# Nanobody variants against a DUF4176 domain-containing protein

The target was a DUF4176 domain-containing protein from Enorma, possibly a single domain of it. Its site combined strands, a short loop and a neighbouring helical surface.

Target sequence: MVKIDAWLPVGSVVHIEGDDGLVAVTGYMQQDAGSGRLWDYVGVPYPMGWQGPGKDVMFDRESVDCLYYVGMQDEDSVRMLDMLTATEPAYYQAKYETRTELGLPVDDVKARLAACKARRS

Starting nanobody: QGQLVESGGGLVQPGGSLRLSCADAGDISTAVYMAWYRQAPGKERELVARIFVGGTTYYADFVKGRFTISRDNAKSTLYLQMNSLKPEDTAMYYCARKDSESFLDRFDFYWGQGTRVTVSA

Backbone model:
Amino acid sequence: MVKIDAWLPVGSVVHIEGDDGLVAVTGYMQQDAGSGRLWDYVGVPYPMGWQGPGKDVMFDRESVDCLYYVGMQDEDSVRMLDMLTATEPAYYQAKYETRTELGLPVDDVKARLAACKARRS
Amino acid sequence: QGQLVESGGGLVQPGGSLRLSCADAGDISTAVYMAWYRQAPGKERELVARIFVGGTTYYADFVKGRFTISRDNAKSTLYLQMNSLKPEDTAMYYCARKDSESFLDRFDFYWGQGTRVTVSA
């Protein structure tokens, strides 16, 4: 079982803890308009792909328990992943605030925030 | 894109109430969320309250219990009911809307011109 701490490129195929199928990563840092929750990734069911509104799979980095394929990595992908890393302090602060308001667990988000602050020093 | 016009600000004594309105020329039911922000002189703009299209609300710690955010989709209008006002609530209040679920897309975030609230004896 691989623990995946790095942001995965678009097109990566993963298994999510508790899911019967696979998910292809299609995006990042999504806020669900229904609940207001922030999710680290959005993806589509593999291999069916996009199936319309409301069929997207939203999940957090901590839920990924297996990596089946790493998406294409080129200069543009690396720049995108670097931008995600640079955005983490603001993103995880917002995620912490949102999860606190909704009464959701915050332990993983607090750990991410602590890691961001350690990198700054 | 959307055009937002705030109204309802004014001068009020401590303990008083005001209701702010924000008319949205676009359709507020298509926004991911609508929000109220405020900016006191010499301070950074800060979130007051947020309401998602799904109905979930979020309030900053400093205003919870005193303010209520709501919307009327038929009138395309956002409201902020402000009760038990304090001098520290004195600020310019701004309506905002976010059109994208992506946390990374900060350019699909639109502001009104603001309405002034002054809480003074």
């Amino acid at each position: 079982m691989v623990k995946i701490d790095a942001w995965l490129p678009v097109g990566s195929v993963v298994h999510i803890e508790g899911d019967d199928g696979l998910v292809a990563v299609t995006g990042y840092m999504q806020q669900d308009a229904g609940s207001g929750r922030l999710w680290d990734y959005v993806g589509v069911p593999y291999p069916m792909g996009w199936q319309g509104p409301g069929k997207d799979v939203m999940f957090d980095r901590e839920s990924v328990d297996c990596l089946y394929y790493v998406g294409m990595q080129d200069e543009d992908s690396v720049r995108m992943l670097d931008m995600l890393t640079a955005t983490e302090p603001a993103y995880y602060q917002a995620k912490y605030e949102t999860r606190t308001e909704l009464g959701l667990p915050v332990d993983d988000v607090k750990a991410r925030l602590a890691a961001c602050k350690a990198r700054r020093s | 894109q959307g055009q937002l016009v705030e109204s309802g600000g004014g001068l009020v004594q401590p303990g008083g109430s005001l209701r702010l309105s924000c008319a949205d020329a676009g359709d507020i039911s298509t926004a991911v969320y609508m929000a109220w922000y405020r900016q006191a002189p010499g301070k950074e703009r800060e979130l007051v309250a947020r309401i998602f299209v799904g109905g979930t609300t979020y309030y900053a710690d400093f205003v919870k219990g005193r303010f209520t955010i709501s919307r009327d989709n038929a009138k395309s209008t956002l409201y902020l009911q402000m009760n038990s006002l304090k001098p520290e609530d004195t600020a310019m209040y701004y309506c905002a809307r976010k059109d994208s679920e992506s946390f990374l897309d900060r350019f699909d975030f639109y502001w009104g011109q603001g309405t002034r609230v002054t809480v003074s004896a």

All structures and binding effects described here were computed, not measured. Residues are numbered sequentially along each chain, not by an antibody scheme.

In the starting model, the binder's CDR1 and CDR2 met the target loop from Ala33 to Gly36. CDR3 made backbone hydrogen bonds with target Met29 and Gln31 and reached the helical surface from Leu84 to Ala94. Each variant was built on, and compared with, the best design up to that point, called the working design.

## 1. Y33Q/Y58N

Y33Q/Y58N ranked lower than the start and was dropped. Binder Tyr33 in CDR1 had only grazed target Gln31, while Tyr58 in CDR2 had rested against target Glu101. The variant could not be placed reliably on the target. Losing aromatic surface may have mattered, but neither edit was tested alone.

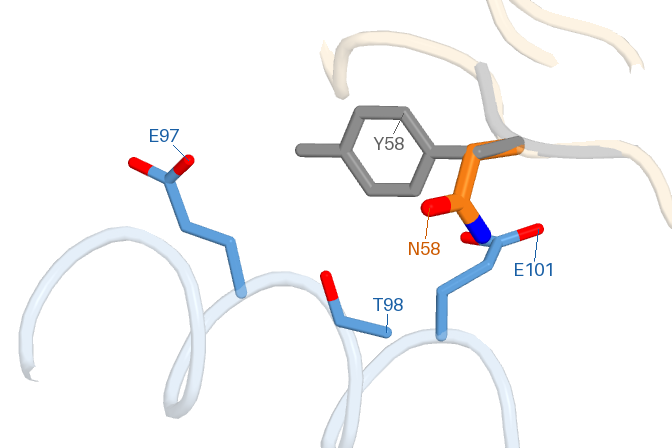
Y58N overlaid on the earlier pose near target Glu97, Thr98 and Glu101, with the old side chain gray, the new one orange and target residues blue. These views use one predicted model apiece and draw its polar contacts as dashes; the text goes by what most predictions agree on, which may be fewer bonds.

## 2. T56G

With T56G, predicted binding was much weaker, so the start remained the working design. Binder Thr56 in CDR2 had hydrogen-bonded to the backbone of target Gly34 and Ser35 and lain against Ser35. No dependable pose emerged with glycine, which probably both removed that support and made CDR2 more flexible.

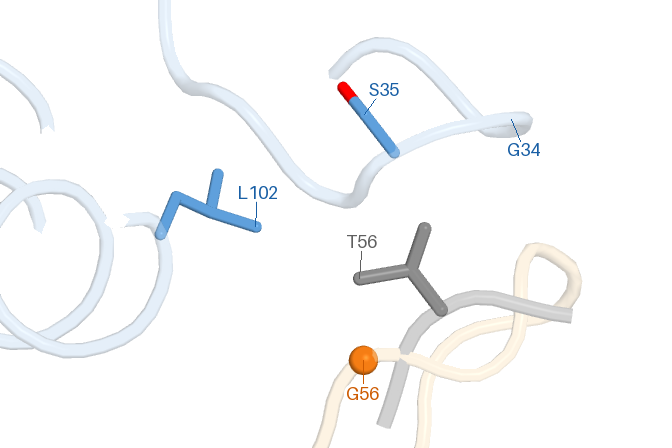
T56G beside target Gly34, Ser35 and Leu102.

## 3. F52Q/V53R

The modelled interface improved with F52Q/V53R, which became the working design. In CDR2, Phe52 had covered target Gln31, Ala33 and Gly36; Gln52 instead hydrogen-bonded to the Ala33 backbone and touched Ser35 and Gly36. Binder Arg53 kept valine's contact with Ala33 and added a backbone-to-backbone bond to it.

Nearby, binder Gly54 gained a backbone bond with target Gly34, while binder Thr56 lost its bond to that residue. Closer pairing of the two loops may explain the gain, though neither edit could be credited alone.

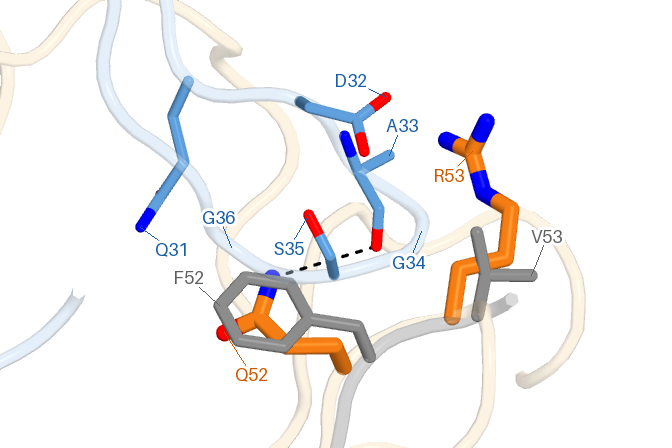
F52Q/V53R along the target segment from Gln31 to Gly36.

## 4. T56H/T57Y

T56H/T57Y ranked lower and was not kept. In CDR2, Thr56 had sat against target Ser35, and Thr57 had just reached target Glu101. Two larger rings may have been hard to accommodate there, but the variant's placement was too uncertain to show this.

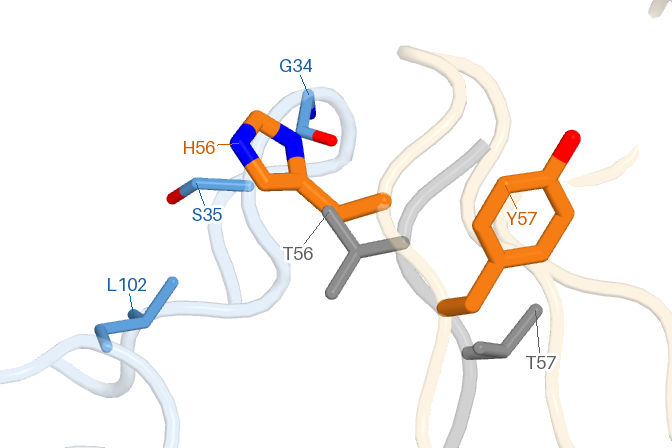
T56H/T57Y near target Gly34, Ser35 and Leu102.

## 5. T56S/E101S/L104R

The modelled interface deteriorated sharply with T56S/E101S/L104R, and the edits were discarded. Binder Thr56 had touched target Ser35, and binder Glu101 in CDR3 had paired backbones with target Gln31. Leu104, also in CDR3, had nestled among target Met29, Met83, Leu84 and Thr87. Putting a charged arginine into that largely nonpolar patch was a plausible cost, although three edits and no reliable pose left the cause open.

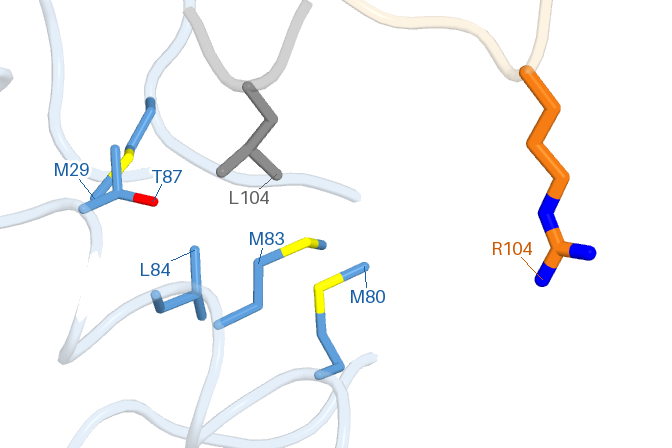
L104R overlaid on the earlier pose among target Met29, Met80, Met83, Leu84 and Thr87.

## 6. Q52N/E101T/L104V

Q52N/E101T/L104V ranked far lower, leaving the working design unchanged. All three edits shortened binder side chains, and no convincing complex was found. Asn52 may have fallen short of the target Ala33 backbone that glutamine reached, and Val104 may have underfilled the patch around target Leu84. Whether binder Thr101 could keep the backbone bond with target Gln31 was unresolved.

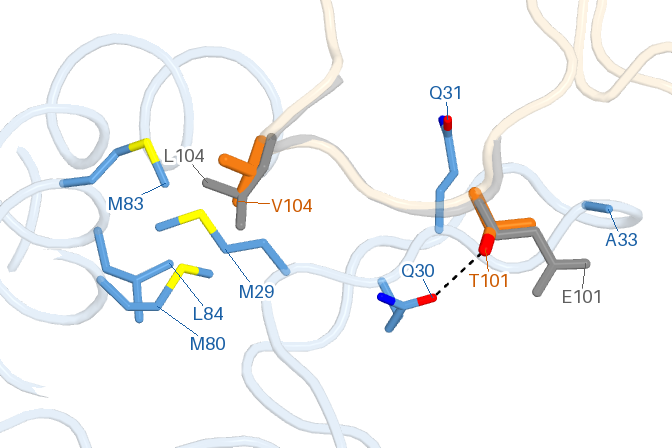
E101T/L104V with target Met29, Gln31, Met83 and Leu84.

## 7. Q52I/E101L/F103I

Predicted binding was far weaker for Q52I/E101L/F103I, which was set aside. Phe103 in CDR3 had bonded to the backbone of target Met29 and fitted among Met29, Leu38, Thr87, Ala90, Tyr91 and Ala94. Isoleucine, though hydrophobic, probably could not fill the space of that ring. Binder Ile52 also lacked the amide that had bonded to target Ala33, and Leu101 changed the residue paired with target Gln31. The variant had no trustworthy pose, and these effects could not be separated.

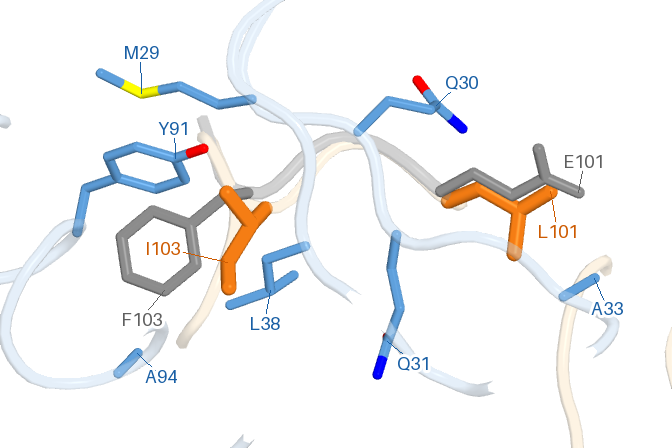
E101L/F103I with target Met29, Gln31, Leu38, Tyr91 and Ala94.

## 8. E101Q

E101Q gave stronger predicted binding and was carried forward. Binder Gln101 preserved the backbone pairing with target Gln31 and added a side-chain hydrogen bond to that residue's backbone. An amide can donate a hydrogen bond where a charged glutamate cannot, which likely explained the benefit of this single, nearly size-neutral edit.

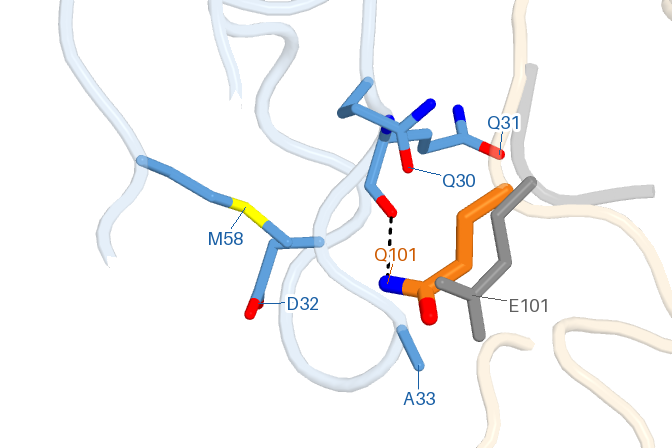
E101Q beside target Gln30, Gln31, Asp32, Ala33 and Met58.

## 9. F103V/L104R

F103V/L104R ranked far below the working design and was dropped. Binder Phe103 had spanned from target Met29 to Tyr91 and Ala94, with Leu104 alongside on target Met29, Leu84 and Thr87. No clear binding position was found afterwards. Shrinking one hydrophobic side chain and charging the other probably undid CDR3's fit.

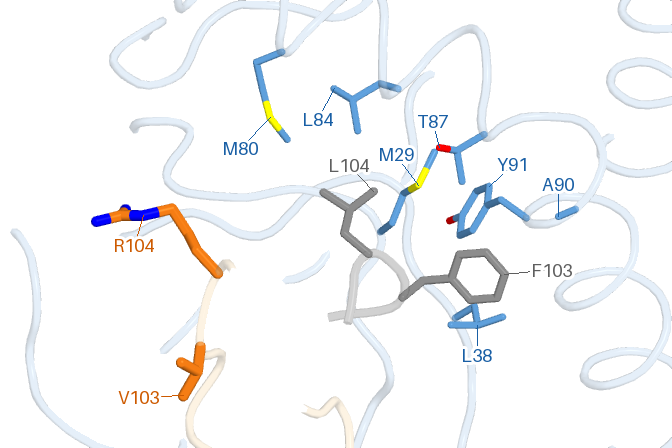
F103V/L104R overlaid on the earlier pose near target Met29, Leu38, Leu84, Thr87 and Tyr91.

## 10. T56P/S102N

With T56P/S102N, the modelled interface deteriorated greatly, and neither edit was kept. Binder Pro56 touched target Gly34 as well as Ser35, while Asn102 in CDR3, like serine, only skimmed target Tyr28, Met29 and Gln30. Binder Gly54 gained a backbone bond with target Ala33, but binder Gln52 lost its bond there. Proline may have strained CDR2, yet these modest shifts did not explain so large a drop.

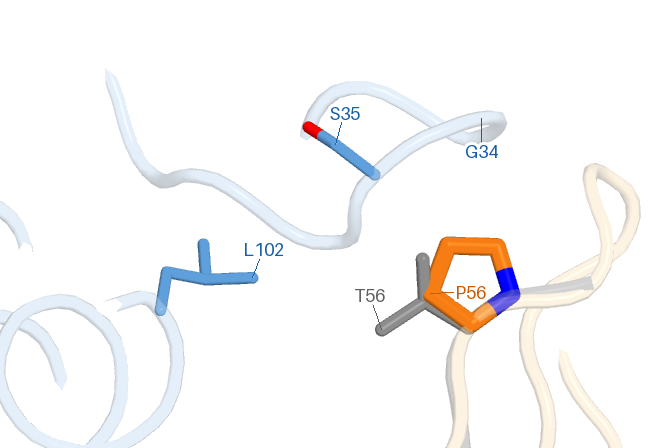
T56P next to target Gly34, Ser35 and Leu102.

## 11. T56R/R106H

T56R/R106H made predicted binding much weaker and was also discarded. Binder Arg56 still met target Ser35 and additionally reached target Leu102. In CDR3, Arg106 had brushed target Thr87 and Ala90, whereas histidine made no consistent contact. The contacts offered no clear reason for the size of the loss.

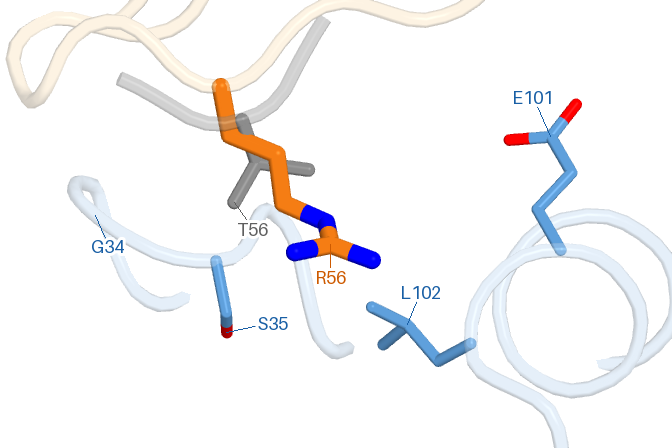
T56R with target Gly34, Ser35, Glu101 and Leu102.

## 12. Q52F/T56V/Y58N

Q52F/T56V/Y58N ranked higher and became the working design. Binder Phe52 gave up glutamine's hydrogen bond and again covered target Gln31, Ala33 and Gly36. Val56, similar in shape to threonine, stayed against target Ser35. Binder Tyr58 had bonded to the Ser35 backbone and leaned on target Thr98 and Glu101; Asn58 instead hydrogen-bonded to that glutamate.

Binder Gly54 also gained a backbone bond with target Ala33, while binder Tyr33 lost its packing against target Gln31. Y58N had appeared in a lower-ranked variant, and Phe52 had been removed in a higher-ranked one, so the gain could be assigned only to the combination.

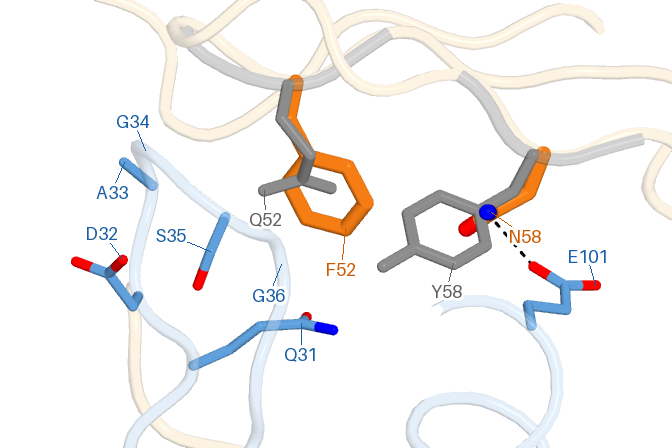
Q52F/Y58N with target Gln31 to Gly36 and Glu101.

## 13. G54R/N58H/Q101K

Predicted binding was far weaker with G54R/N58H/Q101K, so the working design stood. Each edit replaced a hydrogen-bonding binder residue: Gly54 had partnered target Ala33, Asn58 target Glu101, and Gln101 target Gln31. Arginine may have disfavoured a turn that glycine allowed, and lysine lacked glutamine's amide, but no reliable pose was available to check either idea.

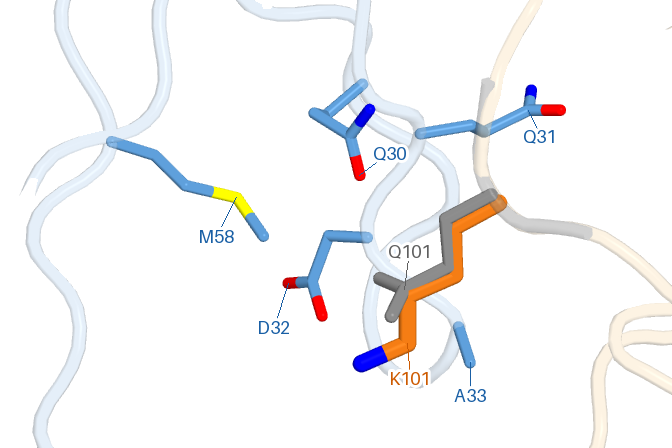
Q101K near target Gln30, Gln31, Asp32 and Met58.

## 14. V32Y/Q101Y/L104W

V32Y/Q101Y/L104W ranked much lower and was not adopted. Val32 in CDR1 had rested on target Ala33, binder Gln101 had bonded to target Gln31, and binder Leu104 had lain against target Met80, Met83, Leu84 and Thr87. The variant's position was uncertain; three bulky aromatics may have crowded an already close fit.

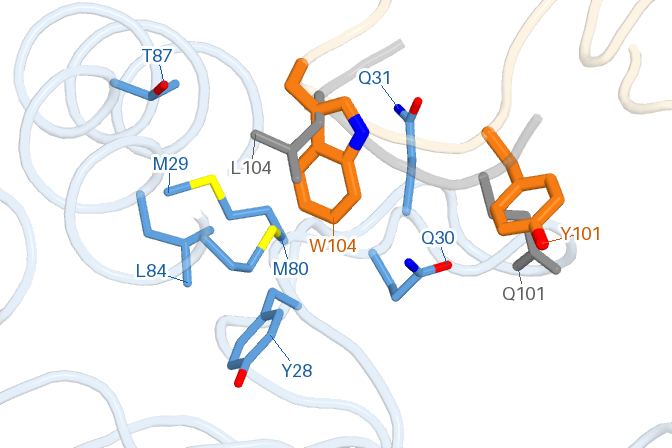
Q101Y/L104W with target Met29, Gln31, Met80, Leu84 and Thr87.

## 15. V32Y/R106L

The modelled interface deteriorated markedly with V32Y/R106L, and the working design was retained. Binder Val32 had contacted target Ala33, while Arg106 had only lightly met target Thr87 and Ala90. No dependable pose remained. Tyrosine may have been too large, though both variants that replaced Arg106 ranked far lower, so that edit could not be dismissed.

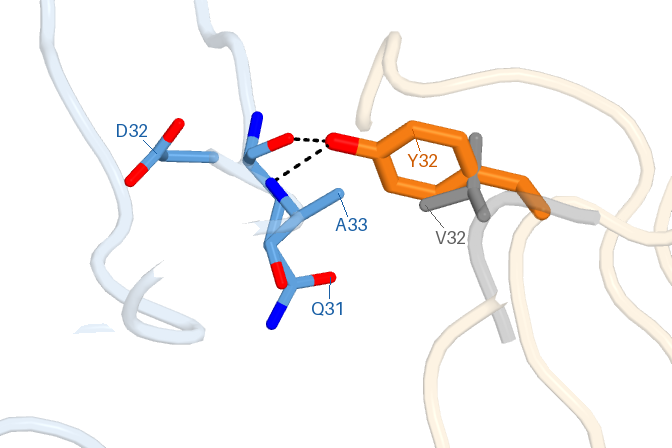
V32Y beside target Gln31, Asp32 and Ala33.

## The final design

Variant 12 was the overall best, ranking far higher than the start with a confidently predicted interface. It carried V53R/T56V/Y58N/E101Q, position 52 having returned to phenylalanine.

Final sequence: QGQLVESGGGLVQPGGSLRLSCADAGDISTAVYMAWYRQAPGKERELVARIFRGGVTNYADFVKGRFTISRDNAKSTLYLQMNSLKPEDTAMYYCARKDSQSFLDRFDFYWGQGTRVTVSA

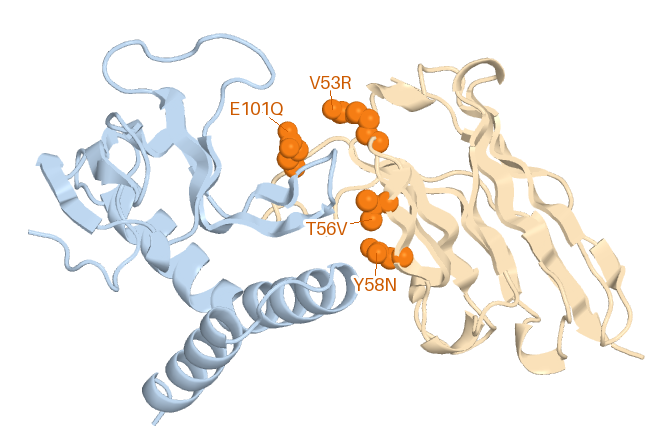
The final complex, with the target pale blue, the binder pale orange and side chains that differ from the start as orange spheres.

## What the predictions favoured

In CDR3, the predictions favoured backbone pairing with target Met29 and Gln31, an aromatic Phe103 reaching target Tyr91 and Ala94, and an aliphatic Leu104 on the patch around target Leu84. Glutamine at binder position 101, with its extra hydrogen bond, was the only gain traced to a single edit.

Around the target's Ala33 to Gly36 loop, the preferred binder had a compact Val32, phenylalanine or glutamine at 52, backbone bonds from Arg53 and Gly54, and a small beta-branched threonine or valine at 56. In that setting, Asn58 supplied a polar partner for target Glu101.

The clearest single edit to avoid was glycine at binder position 56. On the evidence of combined edits only, the predictions also disfavoured serine, proline or large residues at 56, tyrosine at 32, arginine at 54, replacing Arg106, smaller side chains at 103, and charged, shorter or much bulkier ones at 104.